A minibinder against a phage Gp9 family protein

The surface that the binder covered on its target, a phage Gp9 family protein from Lactobacillales, ran from an N-terminal loop through a short helix and onto neighbouring strands. It offered exposed backbone, hydrophobic side chains and a scattering of charges, most of them positive. The binder was a 63-residue minibinder with four helices.

Target sequence: MSFKPIPKRILIHEVNYTPFTKSTSGWGGDSKAKSQLIKKVRFEPSKTVRKTNTNEEKLIKGTLFIDGKYSEPFIELEVKSVIEYKGEKLIVESCDPIYGRKDTPHHYEVTLI

Starting binder sequence: SAEEARDDAKIPAHHEVLRAMGISEQTIGIVMPYTLSMAGDVDELRRFMATEEFRAYVRRMAQ

This is the structural model for those sequences.
């Protein structure tokens, strides 16, 4: 396979990412969980039932693609974290690294519920 | 850059190959970021689409 970057022309979305670990010495403070803008990603909405990595059936509300070359930043997302897109809050069910020829991830495929 | 433009230029042809297979527009949107990364041109895409790896991916993503 060619293992090319996801084309920049389809990486047209931005999401806000709030990590589940919540930077977490903060008790009782709703401002303690800082969101981070992730640019140049692809969000694909769906309403499909899929088997997850644990073989459970779950309603998947979307898939987020984070590309190793173009996305800003390129980071692995924590399971249970919040992704907000256009005012909708979704939960990270899984963040799957997709490998190319290298030992580091080529992109992430993030399943959102 | 010229590499970015070549990568972008594949999108309509890639989309048409998937559509011609009878894949719905919603499913095309879900799977195409992956297929664009795996196949460098439409000939490579057609070869990939003949594999069990592709069929398993579409089943998983589109249910």
């Amino acid at each position: 396979m060619s293992f090319k970057p996801i084309p920049k022309r389809i990486l047209i979305h931005e999401v806000n990412y709030t990590p589940f670990t919540k930077s977490t010495s903060g008790w009782g403070g709703d401002s303690k969980a800082k969101s981070q803008l992730i640019k140049k990603v692809r969000f694909e909405p769906s309403k499909t039932v899929r088997k997850t990595n644990t073989n459970e059936e779950k309603l998947i509300k979307g898939t987020l693609f984070i590309d190793g070359k173009y996305s800003e930043p390129f980071i692995e997302l924590e399971v249970k974290s919040v992704i907000e897109y256009k005012g909708e809050k979704l939960i990270v069910e899984s963040c799957d690294p997709i490998y190319g020829r290298k030992d580091t991830p080529h992109h992430y495929e993030v399943t959102l519920i | 850059s010229a590499e970015e433009a070549r990568d972008d230029a594949k999108i309509p042809a890639h989309h048409e190959v998937l559509r011609a297979m009878g894949i719905s527009e919603q499913t095309i949107g879900i799977v195409m970021p992956y297929t664009l990364s795996m196949a460098g041109d439409v000939d490579e895409l057609r070869r990939f689409m003949a594999t069990e790896e592709f069929r398993a991916y579409v089943r998983r993503m589109a249910q």

Every structure and binding outcome described here was computed rather than measured. Each design was made by editing the running best binder, initially the starting sequence, and was then compared with it.

Design 1. Under the edit Ser37 to Gln, predicted affinity for the target went down sharply. Ser37, in the binder's second helix, had formed backbone-to-backbone hydrogen bonds with target Phe3 and Lys4. The variant could not be placed reliably on the target. Such pairing brings the chains close together, so there may have been too little room for a long glutamine side chain.

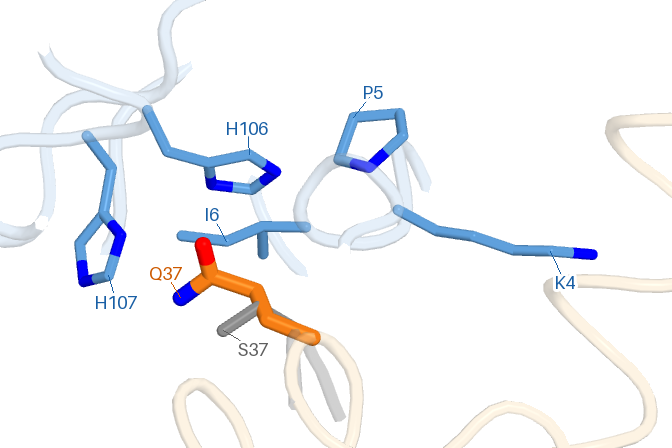
Ser37 to Gln, with the old side chain in gray, the new one in orange, and target Lys4, Pro5, Ile6, His106 and His107 in blue. Only one of the repeated predictions is pictured each time, with dashes for its possible hydrogen bonds; the text counts only contacts that most of the models share.

Design 2. The Tyr57 to Phe variant's predicted binding fell far short of the running best. Tyr57, in the fourth helix, had rested against target Glu109 and hydrogen-bonded to it. With phenylalanine, no dependable complex emerged. Only the hydroxyl had been removed, which suggested that the target's carboxylate needed a polar partner here and tolerated a bare ring poorly.

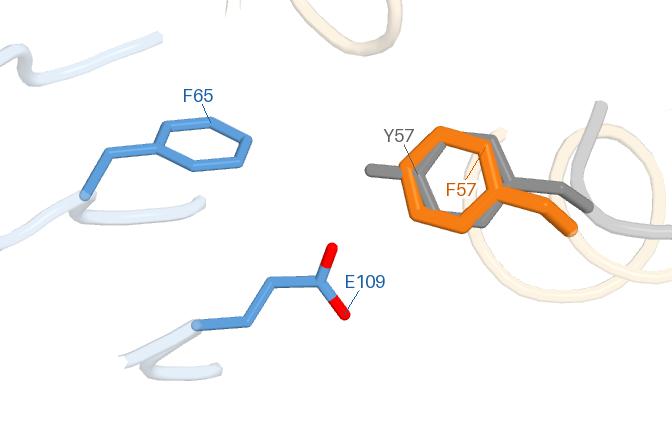
Tyr57 to Phe, beside target Phe65 and Glu109.

Design 3. Introduced into the running best, Phe48 to His produced a loss in predicted binding. Either ring at this third-helix position lay against target Met1. Elsewhere, hydrogen bonds from binder Ser37 to target Phe3 and from binder Gly40 to target Ser2 disappeared, while binder Glu44 gained contact with target Met1. The more polar histidine may have unsettled the region holding the target's N-terminus.

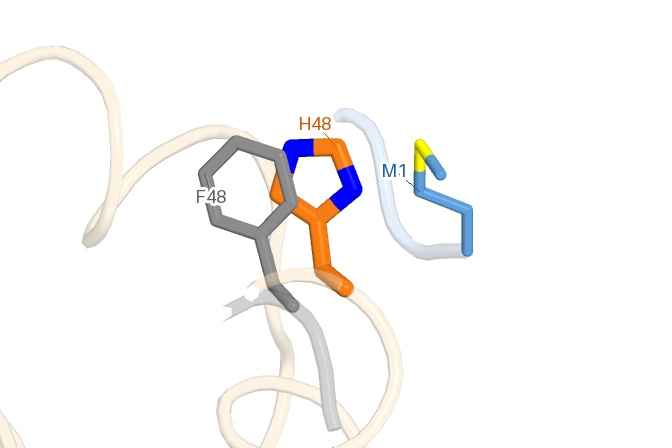
Phe48 to His, with target Met1.

Design 4. Following Met38 to Gln, the binder was predicted to bind less tightly. At the end of the second helix, Met38 had nestled against target Met1 and Phe3 and paired its backbone with target Ser2. Glutamine retained only the Phe3 contact. In this version of the binder, a polar amide seemed a poorer match for those hydrophobic neighbours.

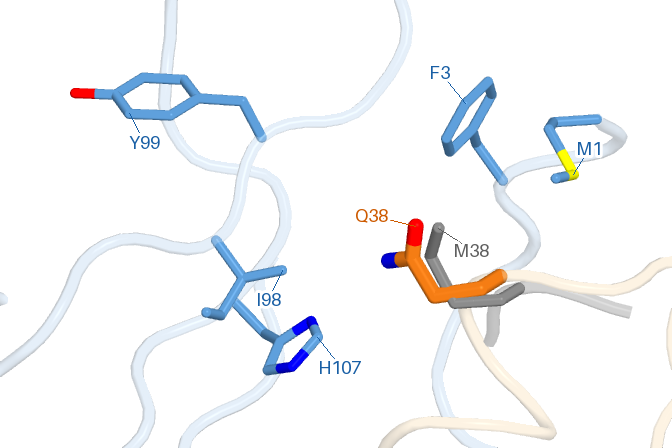
Met38 to Gln, among target Met1, Phe3, Ile98, Tyr99 and His107.

Design 5. Under Met61 to Tyr, modelled affinity went down. Met61, late in the fourth helix, had touched target Arg50, Thr63 and Glu109, and its backbone had hydrogen-bonded to that arginine. Tyrosine replaced all this with a hydrogen bond to Glu109, and binder Gln63 also lost contact with target Arg50. The rigid ring probably fitted this strand surface less well than a flexible chain.

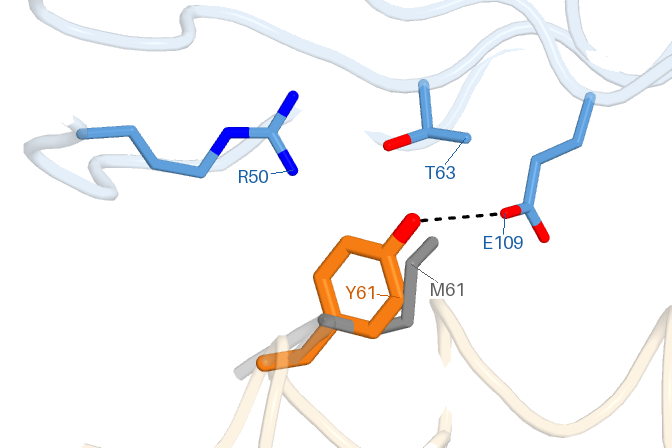
Met61 to Tyr, near target Arg50, Thr63 and Glu109.

Design 6. The Tyr57 to Lys variant's predicted binding roughly paralleled the running best. Lysine exchanged the tyrosine's hydrogen bond and packing with target Glu109 for a salt bridge to the same residue. Set beside the phenylalanine result, this implied that a polar partner for the carboxylate mattered more than an aromatic ring. The starting sequence remained the running best.

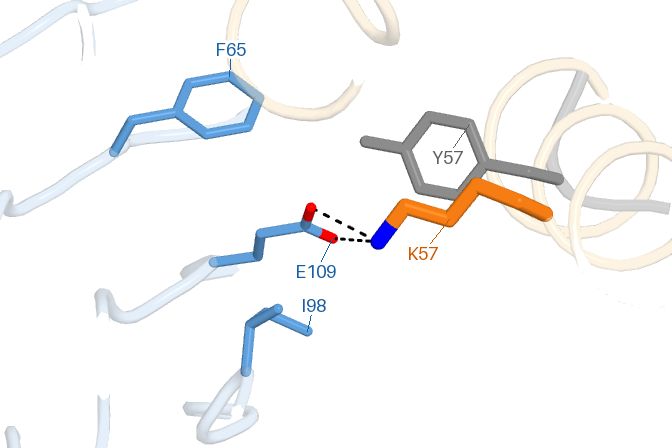
Tyr57 to Lys, with target Phe65, Ile98 and Glu109.

Design 7. Introduced into the running best, Ser37 to Thr produced a gain in predicted binding. Threonine preserved the backbone pairing with target Phe3 and Lys4 and added packing against target Ile6, His106 and His107, although binder Pro33 lost touch with that isoleucine. The extra methyl group apparently filled a small space that had not suited glutamine. This design became the running best.

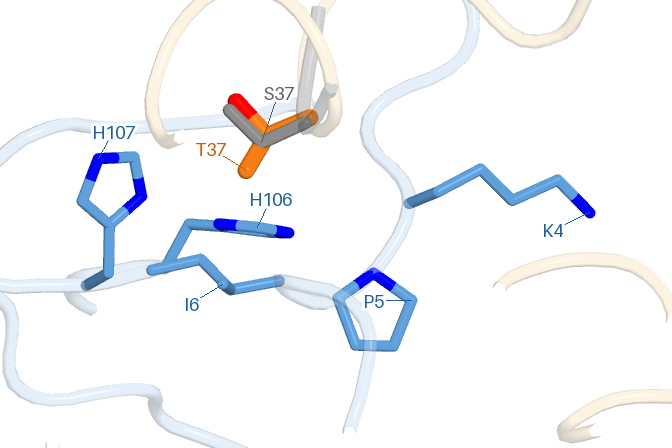
Ser37 to Thr, among target Lys4, Pro5, Ile6, His106 and His107.

Design 8. Following Asp8 to Ser, Ala39 to Met and Tyr57 to Phe, the binder was expected to bind far less tightly. In the first helix, Asp8 had hydrogen-bonded to the backbone of target Lys8 and Arg9. Ala39, in a loop, had only grazed target Ser2, while Tyr57 had engaged target Glu109. The variant had no trustworthy placement. The phenylalanine edit, damaging alone in design 2, could have been enough to explain this, so the other edits could not be judged.

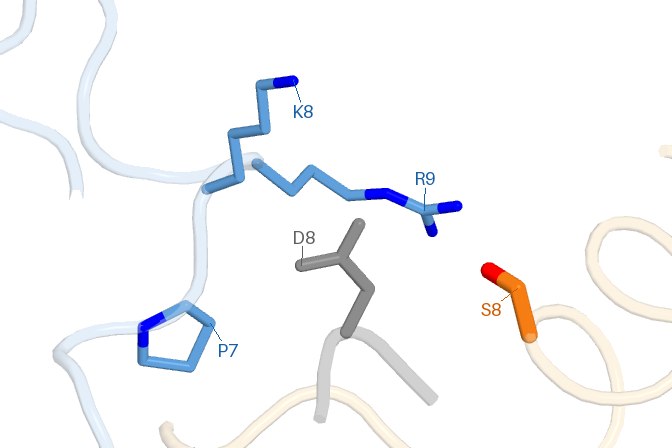
Asp8 to Ser, with the variant laid onto the earlier design's pose beside target Pro7, Lys8 and Arg9.

Design 9. Under Met61 to Lys, computed affinity held about steady. In the running best, Met61 lay against target Thr63, whereas lysine formed a salt bridge with target Glu109. Exchanging packing for a charge pair seemed an even trade, and lysine, unlike tyrosine, shared methionine's slender, flexible shape. The edit was not carried forward.

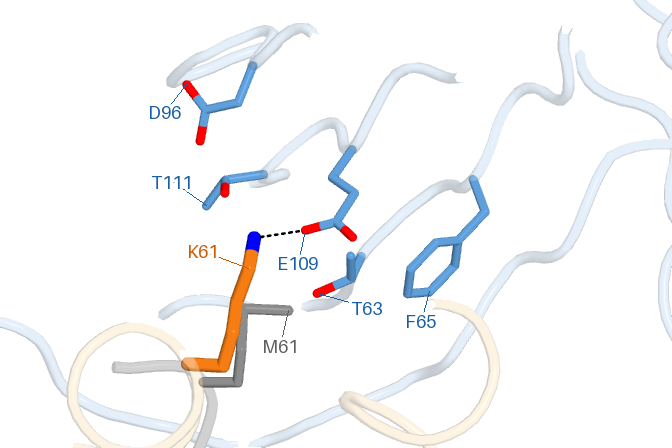
Met61 to Lys, near target Thr63, Phe65, Asp96, Glu109 and Thr111.

Design 10. The variant with Glu4 to Asp, Thr37 to Ser and Met61 to Lys approximately matched the running best in predicted binding. Asp4, in the first helix, kept a salt bridge to target Lys8 but lost packing against that residue and target Tyr70. Ser37 gave up the threonine's side-chain contacts, and Lys61 again paired with target Glu109. Binder Asp7, Ile11 and Pro33 gained contact with target Pro7, Ile6's neighbour in the pocket Ile10, and Ile6 itself, respectively. These shifts may have offset the return to serine, but the edits' shares were inseparable, and none was kept.

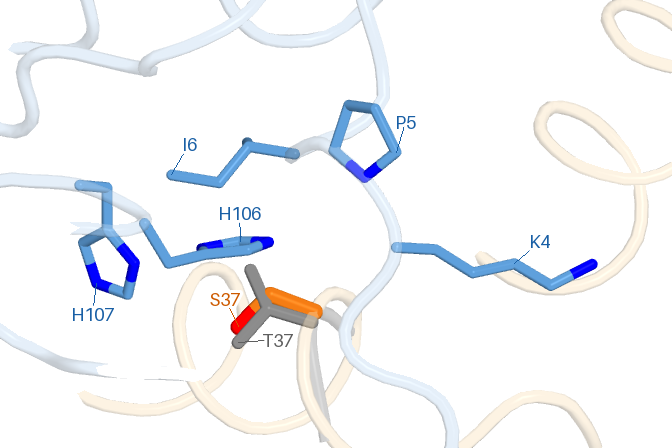
Thr37 to Ser, with target Lys4, Pro5, Ile6, His106 and His107.

Design 11. Introduced alone into the running best, Glu4 to Asp produced a loss in modelled binding. The shorter acid still formed the salt bridge with target Lys8 but no longer lay against it or target Tyr70. Binder Asp8 also lost its hydrogen bonds to the target backbone. Reduced reach may have shifted the first helix, yet the same losses had occurred in design 10, so they explained the outcome only in part.

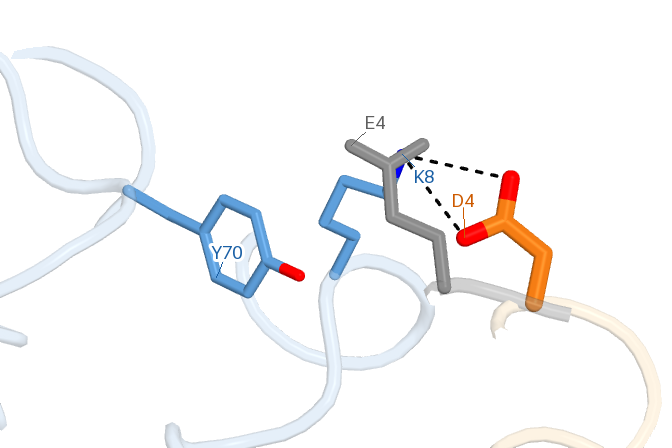
Glu4 to Asp, beside target Lys8 and Tyr70.

Design 12. Following Asp8 to Gln, Glu53 to Trp and Met61 to Asn, the binder was predicted to hold the target much less tightly. Asp8 had bonded to the backbone of target Lys8 and Arg9, Glu53 in the fourth helix had skimmed target Met1, and Met61 had touched target Thr63. No convincing bound arrangement remained. The edits removed negative charge, added a bulky ring and shortened a flexible side chain all at once, so none could be singled out.

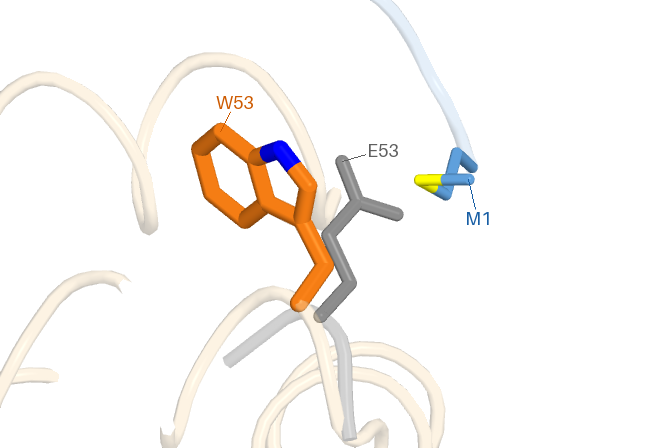
Glu53 to Trp, with the variant superimposed on the earlier design's pose near target Met1.

Design 13. Under Leu36 to Ser, predicted affinity dropped steeply. Leu36, in the second helix, had sat against target Pro7, and the variant's position on the target was uncertain. A proline ring presents a nonpolar surface that leucine covers well. Small, polar serine probably left it uncovered and may also have weakened the helix.

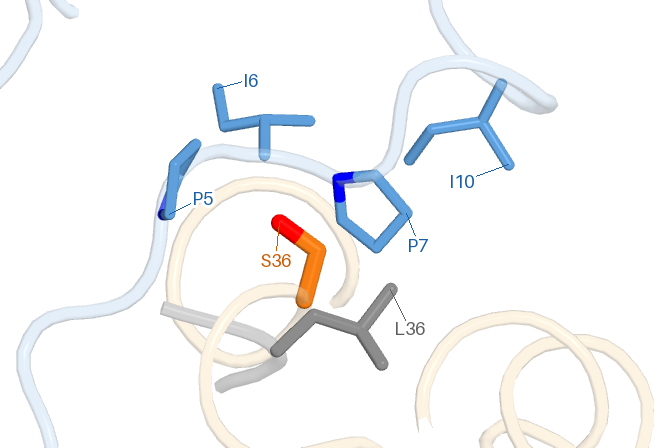
Leu36 to Ser, near target Pro5, Ile6, Pro7 and Ile10.

Design 14. The Leu18 to Ala variant's predicted binding outperformed the running best. Neither residue at this first-helix position made lasting contact with the target. However, binder Gln26 now touched target Ser46 and hydrogen-bonded to the backbone of target Lys47, and binder Ile11 met target Ile10. Binder Glu4 lost target Tyr70 and binder Asp8 lost its bonds to the target backbone, so those contacts appeared dispensable here. The smaller side chain may have let the helices settle differently. Ala18 joined Thr37 in the running best.

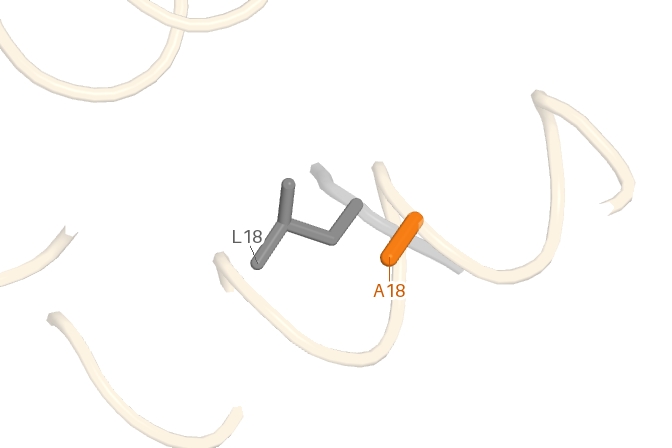
Leu18 to Ala, with no target residue close enough to be drawn.

Design 15. Introduced together, Gly40 to Asp, Thr51 to Ser and Tyr57 to Arg produced little net change in predicted binding. In the loop after the second helix, Asp40 lost the glycine's backbone hydrogen bond to target Ser2 and only brushed that residue and target Lys4. Position 51, in another loop, had no consistent target contact. Arg57 formed a salt bridge with target Glu109, as lysine had, again fitting a need for a polar partner. The running best stayed unchanged.

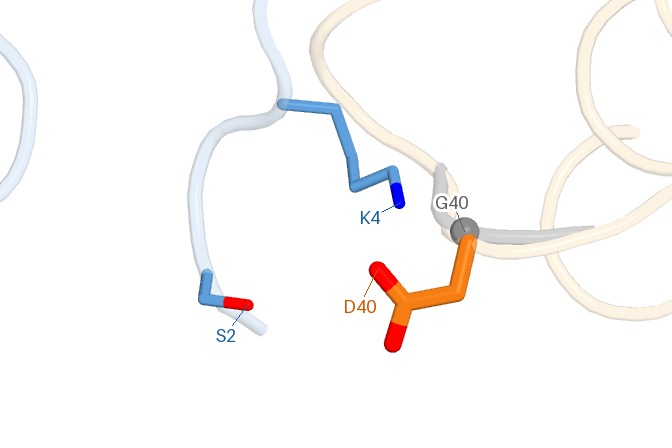
Gly40 to Asp, beside target Ser2 and Lys4.

Design 16. Following Ala13 to Val, the binder was expected to bind much more weakly. Ala13, in the first helix, had made no persistent target contact, and the variant yielded no reliable complex, so contacts did not explain the result. Valine is bulkier and less suited to helices than alanine, and it may have disturbed the binder's own fold.

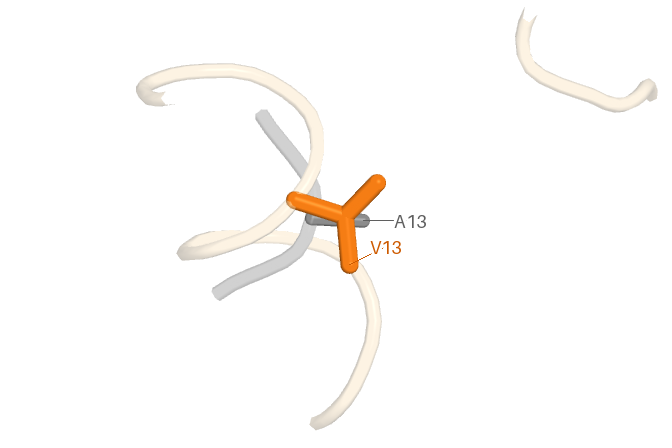
Ala13 to Val, with no target residue near enough to appear.

Design 17. Under Pro12 to Ala, Gly40 to Asp and Asp41 to Ser, predicted affinity went up. In place of the glycine's hydrogen bond to target Ser2, Asp40 lay against target Lys4 and formed a salt bridge with it. Binder Arg60 also gained a salt bridge to target Glu109. Position 12 in the first helix and position 41 in the loop had no stable target contact before or after. Since Asp40 had not made its bridge in design 15, the accompanying edits may have helped position it, but no edit could take sole credit. All three were carried forward.

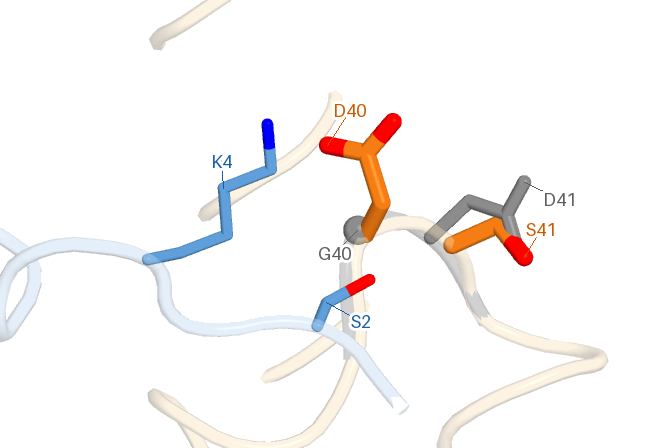
Gly40 to Asp and Asp41 to Ser, with target Ser2 and Lys4.

Design 18. The variant with Asp8 to Leu, Leu36 to His and Ala62 to Gly greatly underperformed the running best in computed binding. Asp8 had by then formed a salt bridge with target Arg9, Leu36 had covered target Pro7, and Ala62 in the fourth helix had lightly touched target Thr48. The variant could not be positioned with confidence. Another polar replacement for Leu36 was a plausible cause, though the lost charge or a helix-loosening glycine could also have contributed.

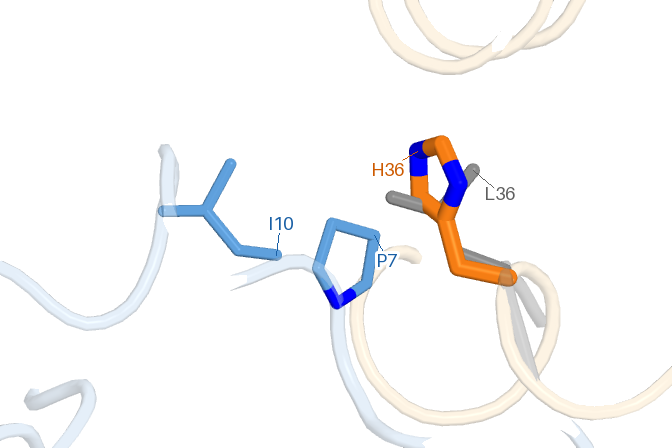
Leu36 to His, near target Pro7 and Ile10.

Design 19. Introduced into the running best, Met38 to Gln produced essentially no change in predicted binding. Methionine's packing against target Met1 and its backbone bond to target Ser2 gave way to glancing contacts with target Ser2 and Phe3. The same edit had been costly in design 4, so interactions acquired since then may have made this position less important. Met38 was retained.

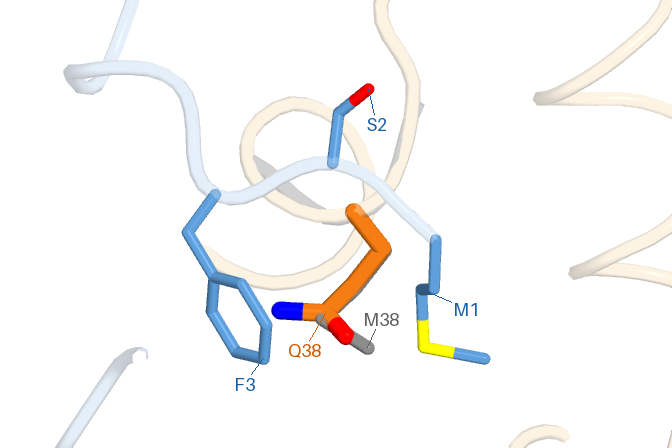
Met38 to Gln, beside target Met1, Ser2 and Phe3.

The best design overall was design 17, which carried Pro12 to Ala, Leu18 to Ala, Ser37 to Thr, Gly40 to Asp and Asp41 to Ser. Its predicted binding was far better than that of the starting sequence, and its interface was modelled with confidence.

Final binder sequence: SAEEARDDAKIAAHHEVARAMGISEQTIGIVMPYTLTMADSVDELRRFMATEEFRAYVRRMAQ

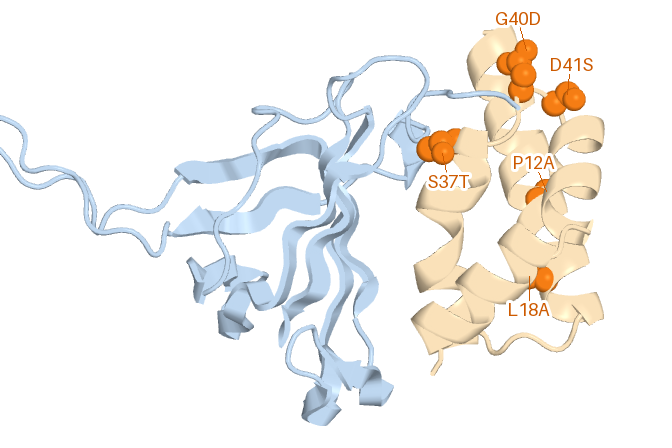
The whole final complex, with the target in pale blue, the binder in pale orange and the side chains that differ from the start as orange spheres.

The predictions favored a binder whose second helix fitted closely against the target's N-terminal segment. That meant a hydrophobic leucine at binder position 36 over target Pro7, and a compact residue at 37, with threonine the best of those tried, pairing with the backbone of target Lys4 while touching target Ile6 and His106. Binder Pro33 and Tyr34 extended the hydrophobic contact to target Phe65 and Ile98 but were never varied. Near target Met1, phenylalanine was preferred to histidine at binder position 48, while methionine at 38 had an advantage over glutamine only in the starting sequence.

Around that centre, the predictions favored polar partners for the target's charges. Target Glu109 was best met by a hydrogen-bond donor or positive charge at binder position 57, with a flexible methionine or lysine at 61. In the best design, binder Asp8 and Asp40 paired with target Arg9 and Lys4, and alanine at binder position 18 appeared to help indirectly. The binder substitutions to avoid, on these predictions, were glutamine at 37, serine at 36, phenylalanine at 57 and valine at 13, with smaller penalties for tyrosine at 61 and for aspartate introduced alone at 4.